The site on RelE, the mRNA-degrading endonuclease of a Bacillota RelBE toxin-antitoxin system, posed a problem of mixed chemistry. Nonpolar side chains lay among charged residues and exposed backbone, so a binder had to cover the greasy parts without leaving buried polar groups short of partners. The binder here was an antibody Fv. All structures and binding changes below were computed, and none was measured.

Target sequence: MSYKIVLEKPAVKFLQKQPQAQRERLLRAIQGLPDNGDIKPMSGHSNLFRLRVGSYRVIYTIEGILLIVRVLTIGNRGDVYK

Starting Fv: VH: QVQLTESGPGLVAPSQSLSITCTVSGFSLTDYEVHWVRQPPGKGLEWLVVIKDSGSTNYNSALKSRLSISKDNSKSQVFLKMNSLQTDDTAMYYCARGNPMNYWGQGTTLTVSS VL: DIELTQSPATLSVTPGDSVSLSCRASQSVDRELHWYQQKSHESPRLLIKYVFVPLSGIPSRFSGSGSGTDFTLSINSVETEDFGMYFCQQSLNWPHTFGGGTKLEIK

Modelled complex:
């Protein structure tokens, strides 16, 4: 069984605003989830994780029964924690 | 395809030093941390040391005085050194990538015997 | 150092049985608790990370639960390929530590 990756609207909008090279870099990193990447659980949240890609942070959840990685938002360092 | 391969001396006399190399492919040592873990025959896993993508390190506190780790990013190699070997250092030695460790080498056996 | 205590040391079961493997930490490790499988003559394989996140390709019969100091790996309907050693590992504090392992063996 493999994971399906779902991008929520805020993540899609952020990606659309990035230069093509950075958008492709972010997408390759997201495609490696949940197995690969610089990942930490987010403090105070039972189901949130953060993937670091250079200066970017990708916030996502895991839906374990459905094997879904749901990318909630993407931003730069600091901005996604607000 | 991510691959890690350990190579070492196989057999070493007590009191001597161990040098083991982990050669990696399919990823850059500037992007991922590498750990060393050992397993004595028929026993459990013992975490030894990590070298992070930045080059910073953390050591098993019980073995810290005898261990050192380094890497050469351009050669895709990580080096483990252990001094003052004893017979109870006999084990399979693994290198592994990531935190937690998702990719493991096949291991290399070290026997410490006179 | 954080000590991880696994119990039981050995589980003898028949294929089709469901089992639970326990890992207890000497202090809270939050959700930074991971499970590895090691079959005879093989390298360890990461099964589940951060308590409940299975790696790609891990069979759905494996699941993890717990938090803080008390964690469980569950295998629903054990298959013959599941026999081997299981280790828990914490990554909250340096040094990282492993539990002593649970051997799952055929009855």
């Amino acid at each position: 069984m493999s994971y399906k990756i779902v991008l929520e609207k805020p993540a899609v909008k952020f990606l659309q605003k990035q230069p093509q090279a950075q958008r492709e870099r972010l997408l390759r990193a997201i495609q490696g989830l949940p197995d690969n990447g610089d990942i930490k659980p987010m403090s105070g949240h039972s189901n949130l994780f953060r993937l670091r890609v250079g200066s970017y942070r990708v916030i996502y959840t895991i839906e374990g029964i459905l094997l879904i990685v749901r990318v909630l938002t993407i931003g730069n360092r600091g901005d996604v924690y607000k | 395809q991510v691959q890690l391969t350990e190579s070492g001396p196989g057999l070493v006399a007590p009191s001597q030093s161990l040098s083991i190399t982990c050669t990696v492919s399919g990823f850059s040592l500037t992007d991922y941390e590498v750990h060393w873990v050992r397993q004595p025959p028929g026993k459990g896993l013992e975490w030894l040391v990590v070298i992070k993508d930045s080059g910073s390190t953390n050591y098993n506190s019980a073995l810290k005085s005898r261990l050192s780790i380094s890497k050469d990013n351009s050669k895709s190699q990580v080096f483990l050194k252990m001094n003052s070997l004893q017979t109870d250092d006999t084990a399979m030695y693994y290198c592994a990538r990531g935190n937690p460790m998702n990719y493991w080498g096949q291991g290399t056996t070290l026997t410490v015997s006179s | 150092d954080i000590e991880l205590t696994q119990s039981p040391a050995t589980l003898s079961v028949t294929p089709g049985d469901s089992v639970s493997l326990s890992c207890r930490a000497s202090q809270s490790v939050d959700r930074e608790l991971h499970w590895y499988q090691q079959k005879s003559h093989e390298s360890p394989r990461l099964l589940i990370k951060y308590v409940f996140v299975p790696l790609s390709g891990i069979p759905s019969r494996f699941s993890g639960s717990g938090s803080g100091t008390d964690f469980t790996l569950s295998i629903n309907s054990v298959e013959t390929e599941d026999f081997g050693m299981y280790f828990c590992q914490q990554s909250l504090n340096w040094p990282h530590t492993f539990g002593g392992g649970t051997k799952l063996e055929i009855k």

HC and LC mark the antibody's heavy and light chains, and residues without either label belong to the target. Numbering runs sequentially along each chain.

In the starting model, LC CDR-L2 lay across Pro34, Pro41, Phe49 and Ile62 and reached Tyr3 and Asp35. LC Arg31 hydrogen-bonded to the backbone of Met42, His45 and Ser46, while the heavy chain met Asn36 and Arg52. Each trial was built on, and compared with, the best design up to that point, called the working design.

Trial 1 was LC Y50F in CDR-L2, predicted to be an affinity-enhancing change. LC Tyr50 had hydrogen-bonded to the Ile39 backbone and rested against Pro41 and Phe49. Phenylalanine gave up that bond and packed against all three residues. LC Glu32 also gained a salt bridge to Lys40 and contact with Pro41, and LC Phe52 met Phe49. Removing the hydroxyl may have let the ring settle better on this nonpolar patch. The edit was kept.

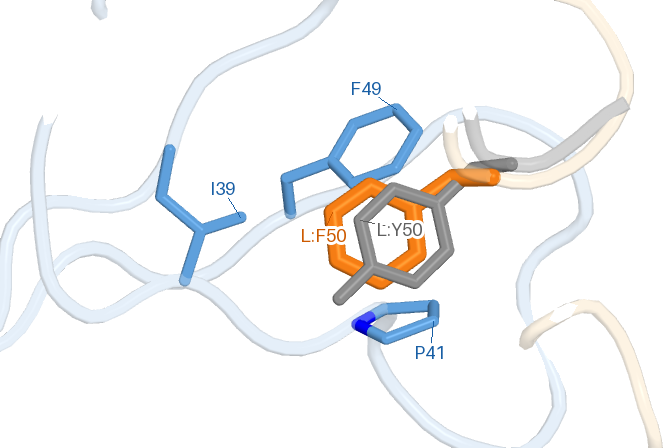
LC Y50F is shown beside Ile39, Pro41 and Phe49, with the old side chain gray, the new one orange and target residues blue. In every panel, a dashed line is a polar contact in that particular model; some don't hold up in repeat predictions, and the text doesn't count them.

In trial 2, LC R31Y/S91D yielded a binder expected to grip the target much less firmly. LC Arg31 in CDR-L1 had bonded to the backbone of the Met42 to Ser46 loop, while LC Ser91 in CDR-L3 only grazed Lys40. The variant could not be placed reliably, so its contacts are unknown. Losing arginine's hydrogen-bond donors is a plausible cause, but the edits were not separated. Both were dropped.

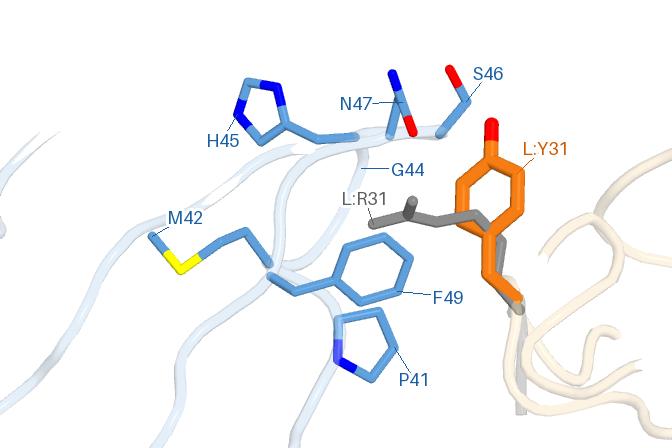
LC R31Y is shown near Pro41, Met42, His45 and Ser46.

The binder with LC P54L/S56G, trial 3, underperformed the working design in the prediction. Both CDR-L2 positions kept their backbone hydrogen bonds, to Tyr3 and Asp35 respectively, but the serine side chain's bond to Asp35 disappeared. Removing a proline and adding a glycine could also have loosened the loop. Neither edit was retained.

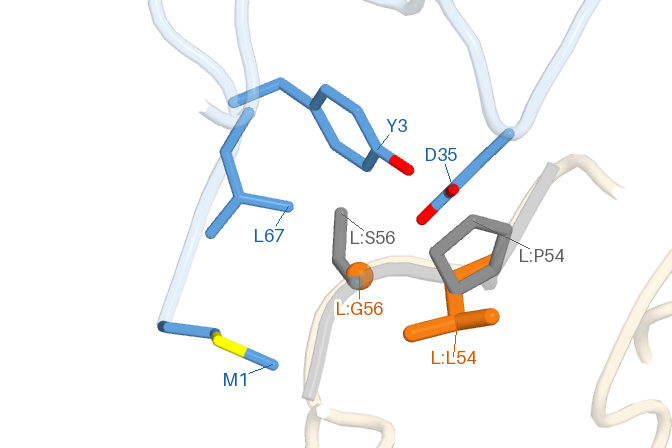
LC P54L/S56G is shown with Met1, Tyr3, Asp35 and Leu67.

With LC S56R in place for trial 4, modelled binding roughly matched the working design. Arginine kept the backbone bond to Asp35, lay along Tyr3, Pro34 and Asp35, and bonded to the backbone of Gln31 and Leu33. Those gains may have been offset by the lost serine hydrogen bond and the cost of ordering a long side chain. The working design was unchanged.

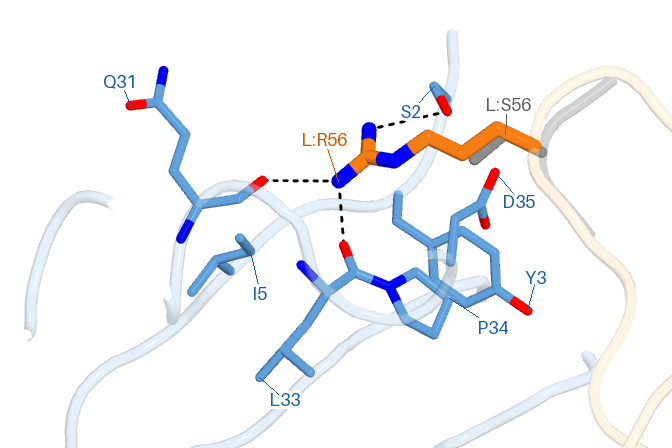
LC S56R is shown among Tyr3, Gln31, Leu33, Pro34 and Asp35.

Trial 5, HC N102T in CDR-H3, was predicted to impair binding. The asparagine had made only glancing contact with Asp35 and Asn36, whereas threonine hydrogen-bonded to the Asp35 backbone. The contacts do not explain the loss, and asparagine stayed.

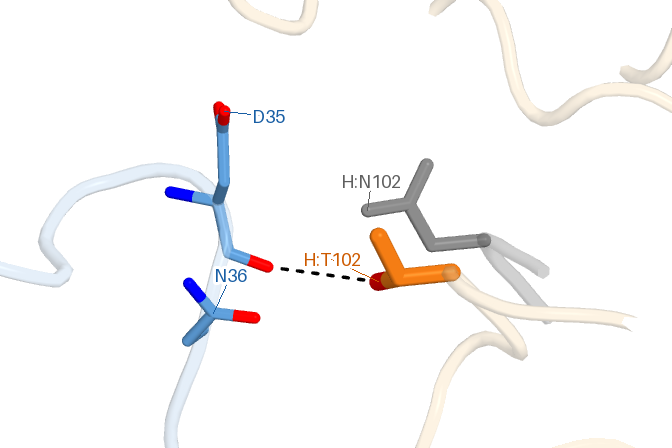
HC N102T is shown next to Asp35 and Asn36.

Trial 6, LC F52W/S56R, was computed to enhance affinity. Tryptophan kept the phenylalanine's contacts with Asn47 and Phe49, reached Ile62, and hydrogen-bonded to the Ser46 backbone, although that bond did not persist in later models. Arginine lay against Tyr3 and Asp35 and bonded to the Leu33 backbone. Since LC S56R alone had been neutral, the larger ring probably supplied the gain, by itself or together with the arginine. Both edits joined the working design.

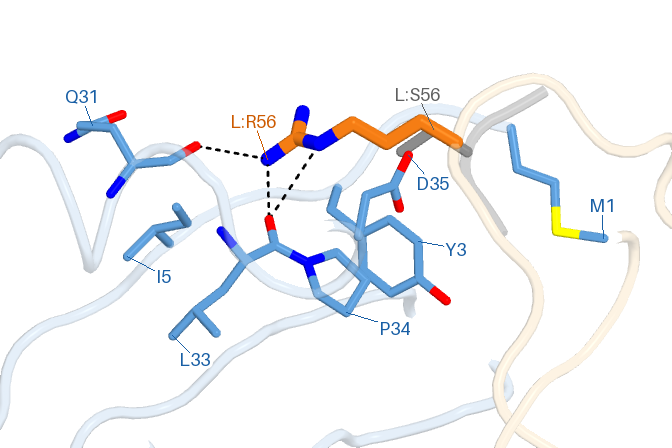
LC S56R is shown with Tyr3, Leu33, Pro34 and Asp35.

In trial 7, LC F50I/W52T gave a binder predicted to hold the target far less firmly. LC Ile50 touched only Phe49, losing Ile39 and Pro41, and LC Thr52 made no lasting contact. LC Arg31 let go of Pro41 and Met42, and HC Arg97 lost Asn36. New contacts from LC Lys49 to Pro34 and Gly37 apparently could not replace two broad aromatic faces. The pair was discarded.

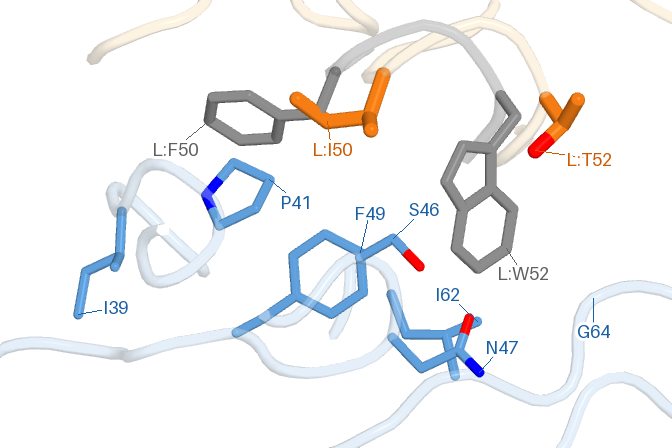
LC F50I/W52T is shown against Ile39, Pro41, Asn47, Phe49 and Ile62.

The binder with HC D53W, trial 8, about equalled the working design in predicted binding. This CDR-H2 aspartate had formed a salt bridge with Arg52 at the start but had no stable contact in the working design, and tryptophan merely brushed Arg52. The position seemed peripheral, and aspartate remained.

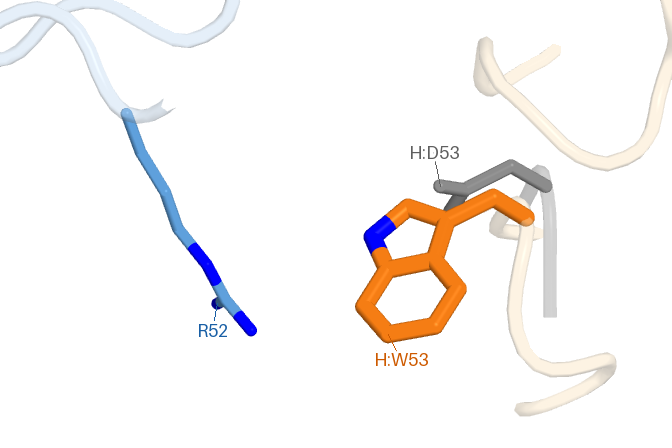
HC D53W is shown beside Arg52.

With HC Y32N in CDR-H1, the trial 9 binder was predicted to outperform the working design. Tyrosine had only skimmed Asn36 and Gly37, and asparagine made no consistent target contact, so the contacts offer no clear reason for the gain. The edit was carried forward.

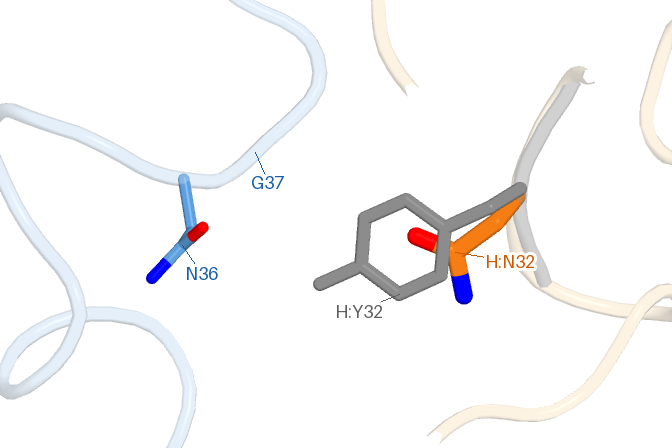
HC Y32N is shown near Asn36 and Gly37.

Trial 10, LC F50W, weakened computed binding. Tryptophan covered Ile39, Pro41 and Phe49 as phenylalanine had, but LC Glu32 lost its contact with Pro41. The bigger ring may have crowded the neighbouring packing, and it was not kept.

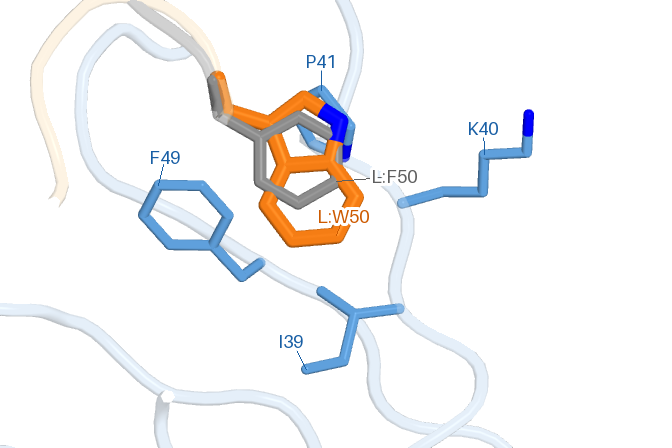
LC F50W is shown with Ile39, Lys40, Pro41 and Phe49.

Trial 11, LC L55Y in CDR-L2, was a strongly affinity-reducing change in the model. Either side chain rested on Asp35, but with tyrosine LC Val53 lost Phe49, and both LC Pro54 and LC Arg56 lost Tyr3. The extra bulk probably displaced the surrounding loop. Leucine stayed.

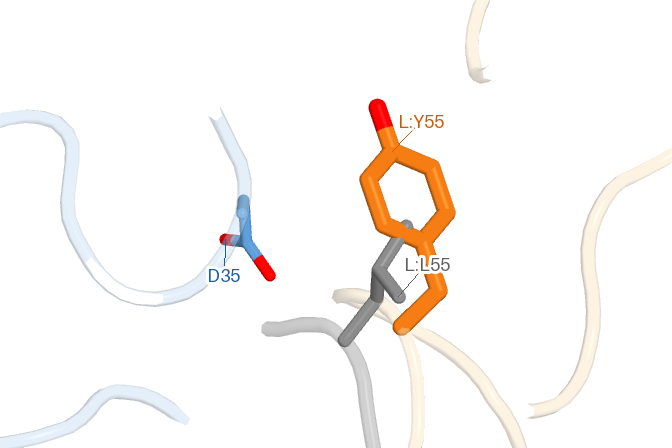
LC L55Y is shown against Asp35.

In trial 12, the reversion LC F50Y produced a binder expected to grip less firmly. The hydrogen bond to the Ile39 backbone returned, while packing on Ile39 and the contact between LC Glu32 and Pro41 were lost. This mirrored trial 1 and suggested that close packing was worth more here than the extra bond. Phenylalanine was retained.

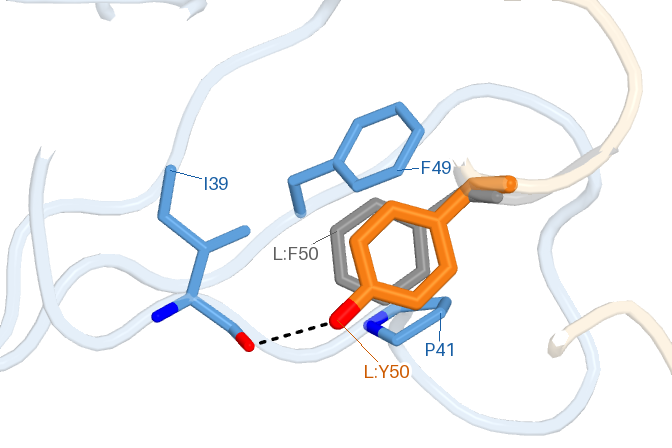
LC F50Y is shown beside Ile39, Pro41 and Phe49.

The binder with LC W52S/R56Y, trial 13, fell far below the working design in predicted binding. The edits removed the indole lying on Asn47, Phe49 and Ile62 and the arginine bonded to Gln31 and Leu33. No dependable bound structure emerged. Shrinking LC Trp52 is a reasonable suspect, but neither edit was tested alone, and both were rejected.

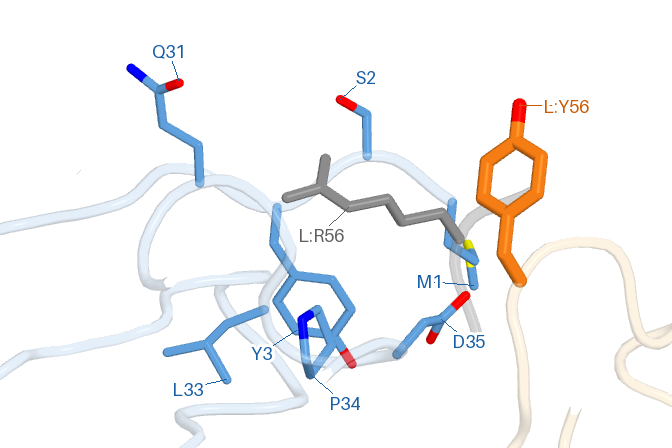
LC R56Y is shown among Tyr3, Gln31, Leu33 and Asp35.

With LC F50I alone in trial 14, modelled binding was far weaker. Isoleucine reached Ile39 and Phe49 but missed Pro41. LC Lys49 gained a bond to the Gly37 backbone, while HC Arg97 and HC Asn102 lost Asn36 and HC Asp53 lost its intermittent salt bridge to Arg52. Hydrophobicity without a flat ring seemed insufficient, and this edit alone could account for much of trial 7. It was dropped.

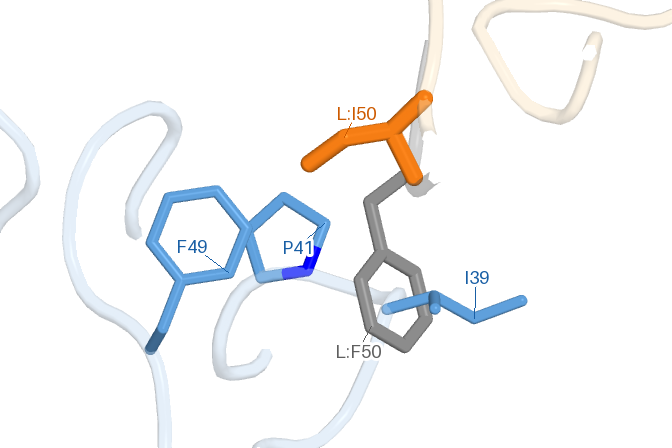
LC F50I is shown with Ile39, Pro41 and Phe49.

Trial 15, LC E32Y/R56N, made little difference to predicted binding. Tyrosine in CDR-L1 kept Pro41 but gave up the Lys40 salt bridge, and LC Arg31 lost its bond to Ser46. Asparagine traded the arginine's bonds to Gln31 and Leu33 for bonds to Asp35 and the Tyr3 backbone, and it touched Ser2. The edits may each have been neutral or may have cancelled. Neither was adopted.

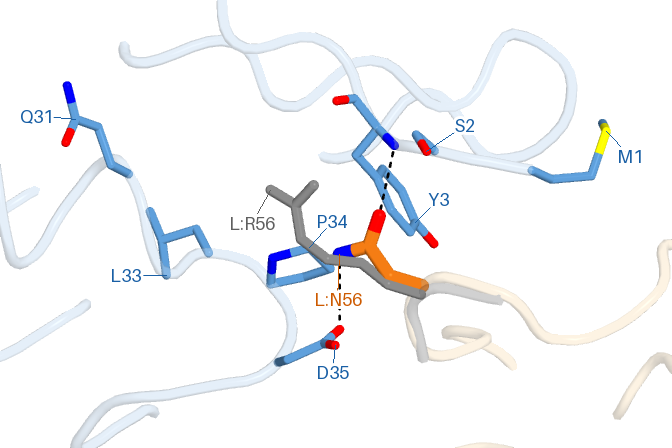
LC R56N is shown near Ser2, Tyr3, Gln31, Leu33 and Asp35.

Trial 16, LC F50Y/R56S, was predicted to reduce affinity sharply. Tyrosine again exchanged packing on Ile39 for a hydrogen bond, and serine regained its side-chain bond to Asp35 but did not reach Tyr3, Gln31 or Leu33. LC Glu32 no longer rested on Pro41, nor LC Lys49 on Asp35. The loss exceeded that of LC F50Y alone, suggesting that LC Arg56 did contribute in this background. Both reversions were discarded.

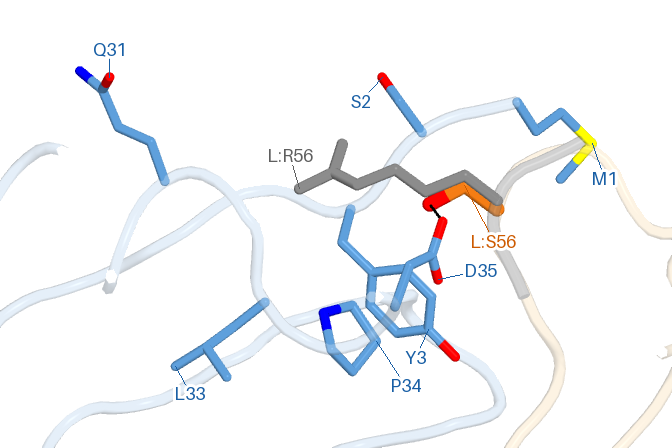
LC R56S is shown with Tyr3, Gln31, Leu33 and Asp35.

The best design overall came from trial 9 and carried LC Y50F/F52W/S56R with HC Y32N. Its interface was modelled confidently, and it was predicted to bind far better than the starting Fv.

Final Fv: VH: QVQLTESGPGLVAPSQSLSITCTVSGFSLTDNEVHWVRQPPGKGLEWLVVIKDSGSTNYNSALKSRLSISKDNSKSQVFLKMNSLQTDDTAMYYCARGNPMNYWGQGTTLTVSS VL: DIELTQSPATLSVTPGDSVSLSCRASQSVDRELHWYQQKSHESPRLLIKFVWVPLRGIPSRFSGSGSGTDFTLSINSVETEDFGMYFCQQSLNWPHTFGGGTKLEIK

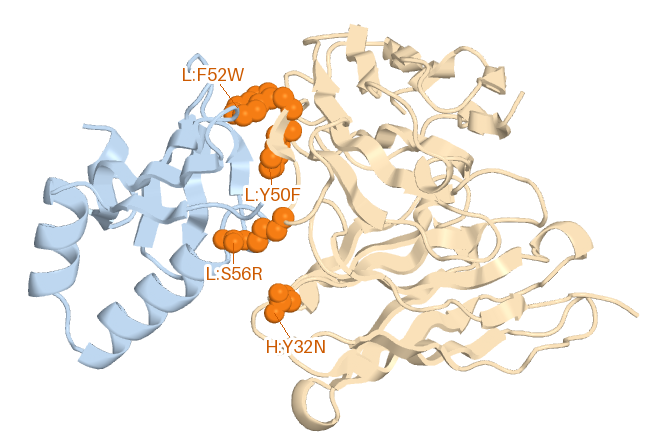
The whole final complex is shown with the target pale blue, the binder pale orange and the side chains that differ from the start as orange spheres.

For this target, the predictions favor an interface centred on CDR-L2. At LC 50, phenylalanine suited the Ile39, Pro41 and Phe49 patch better than tyrosine, tryptophan or especially isoleucine. At LC 52 they favor tryptophan spanning Asn47, Phe49 and Ile62, though that evidence came from paired edits. Leucine was preferred to tyrosine at LC 55, and arginine at LC 56 appeared useful in some backgrounds.

Around that core, the models favor keeping LC Val53 and LC Pro54, the donors LC Arg31 and LC Lys49 facing target backbone, and HC Arg97 and HC Asn102 at Asn36, with asparagine over tyrosine at HC 32. They argue against small polar residues at LC 52, added bulk at LC 55, and accepting a new hydrogen bond at the expense of neighbouring packing.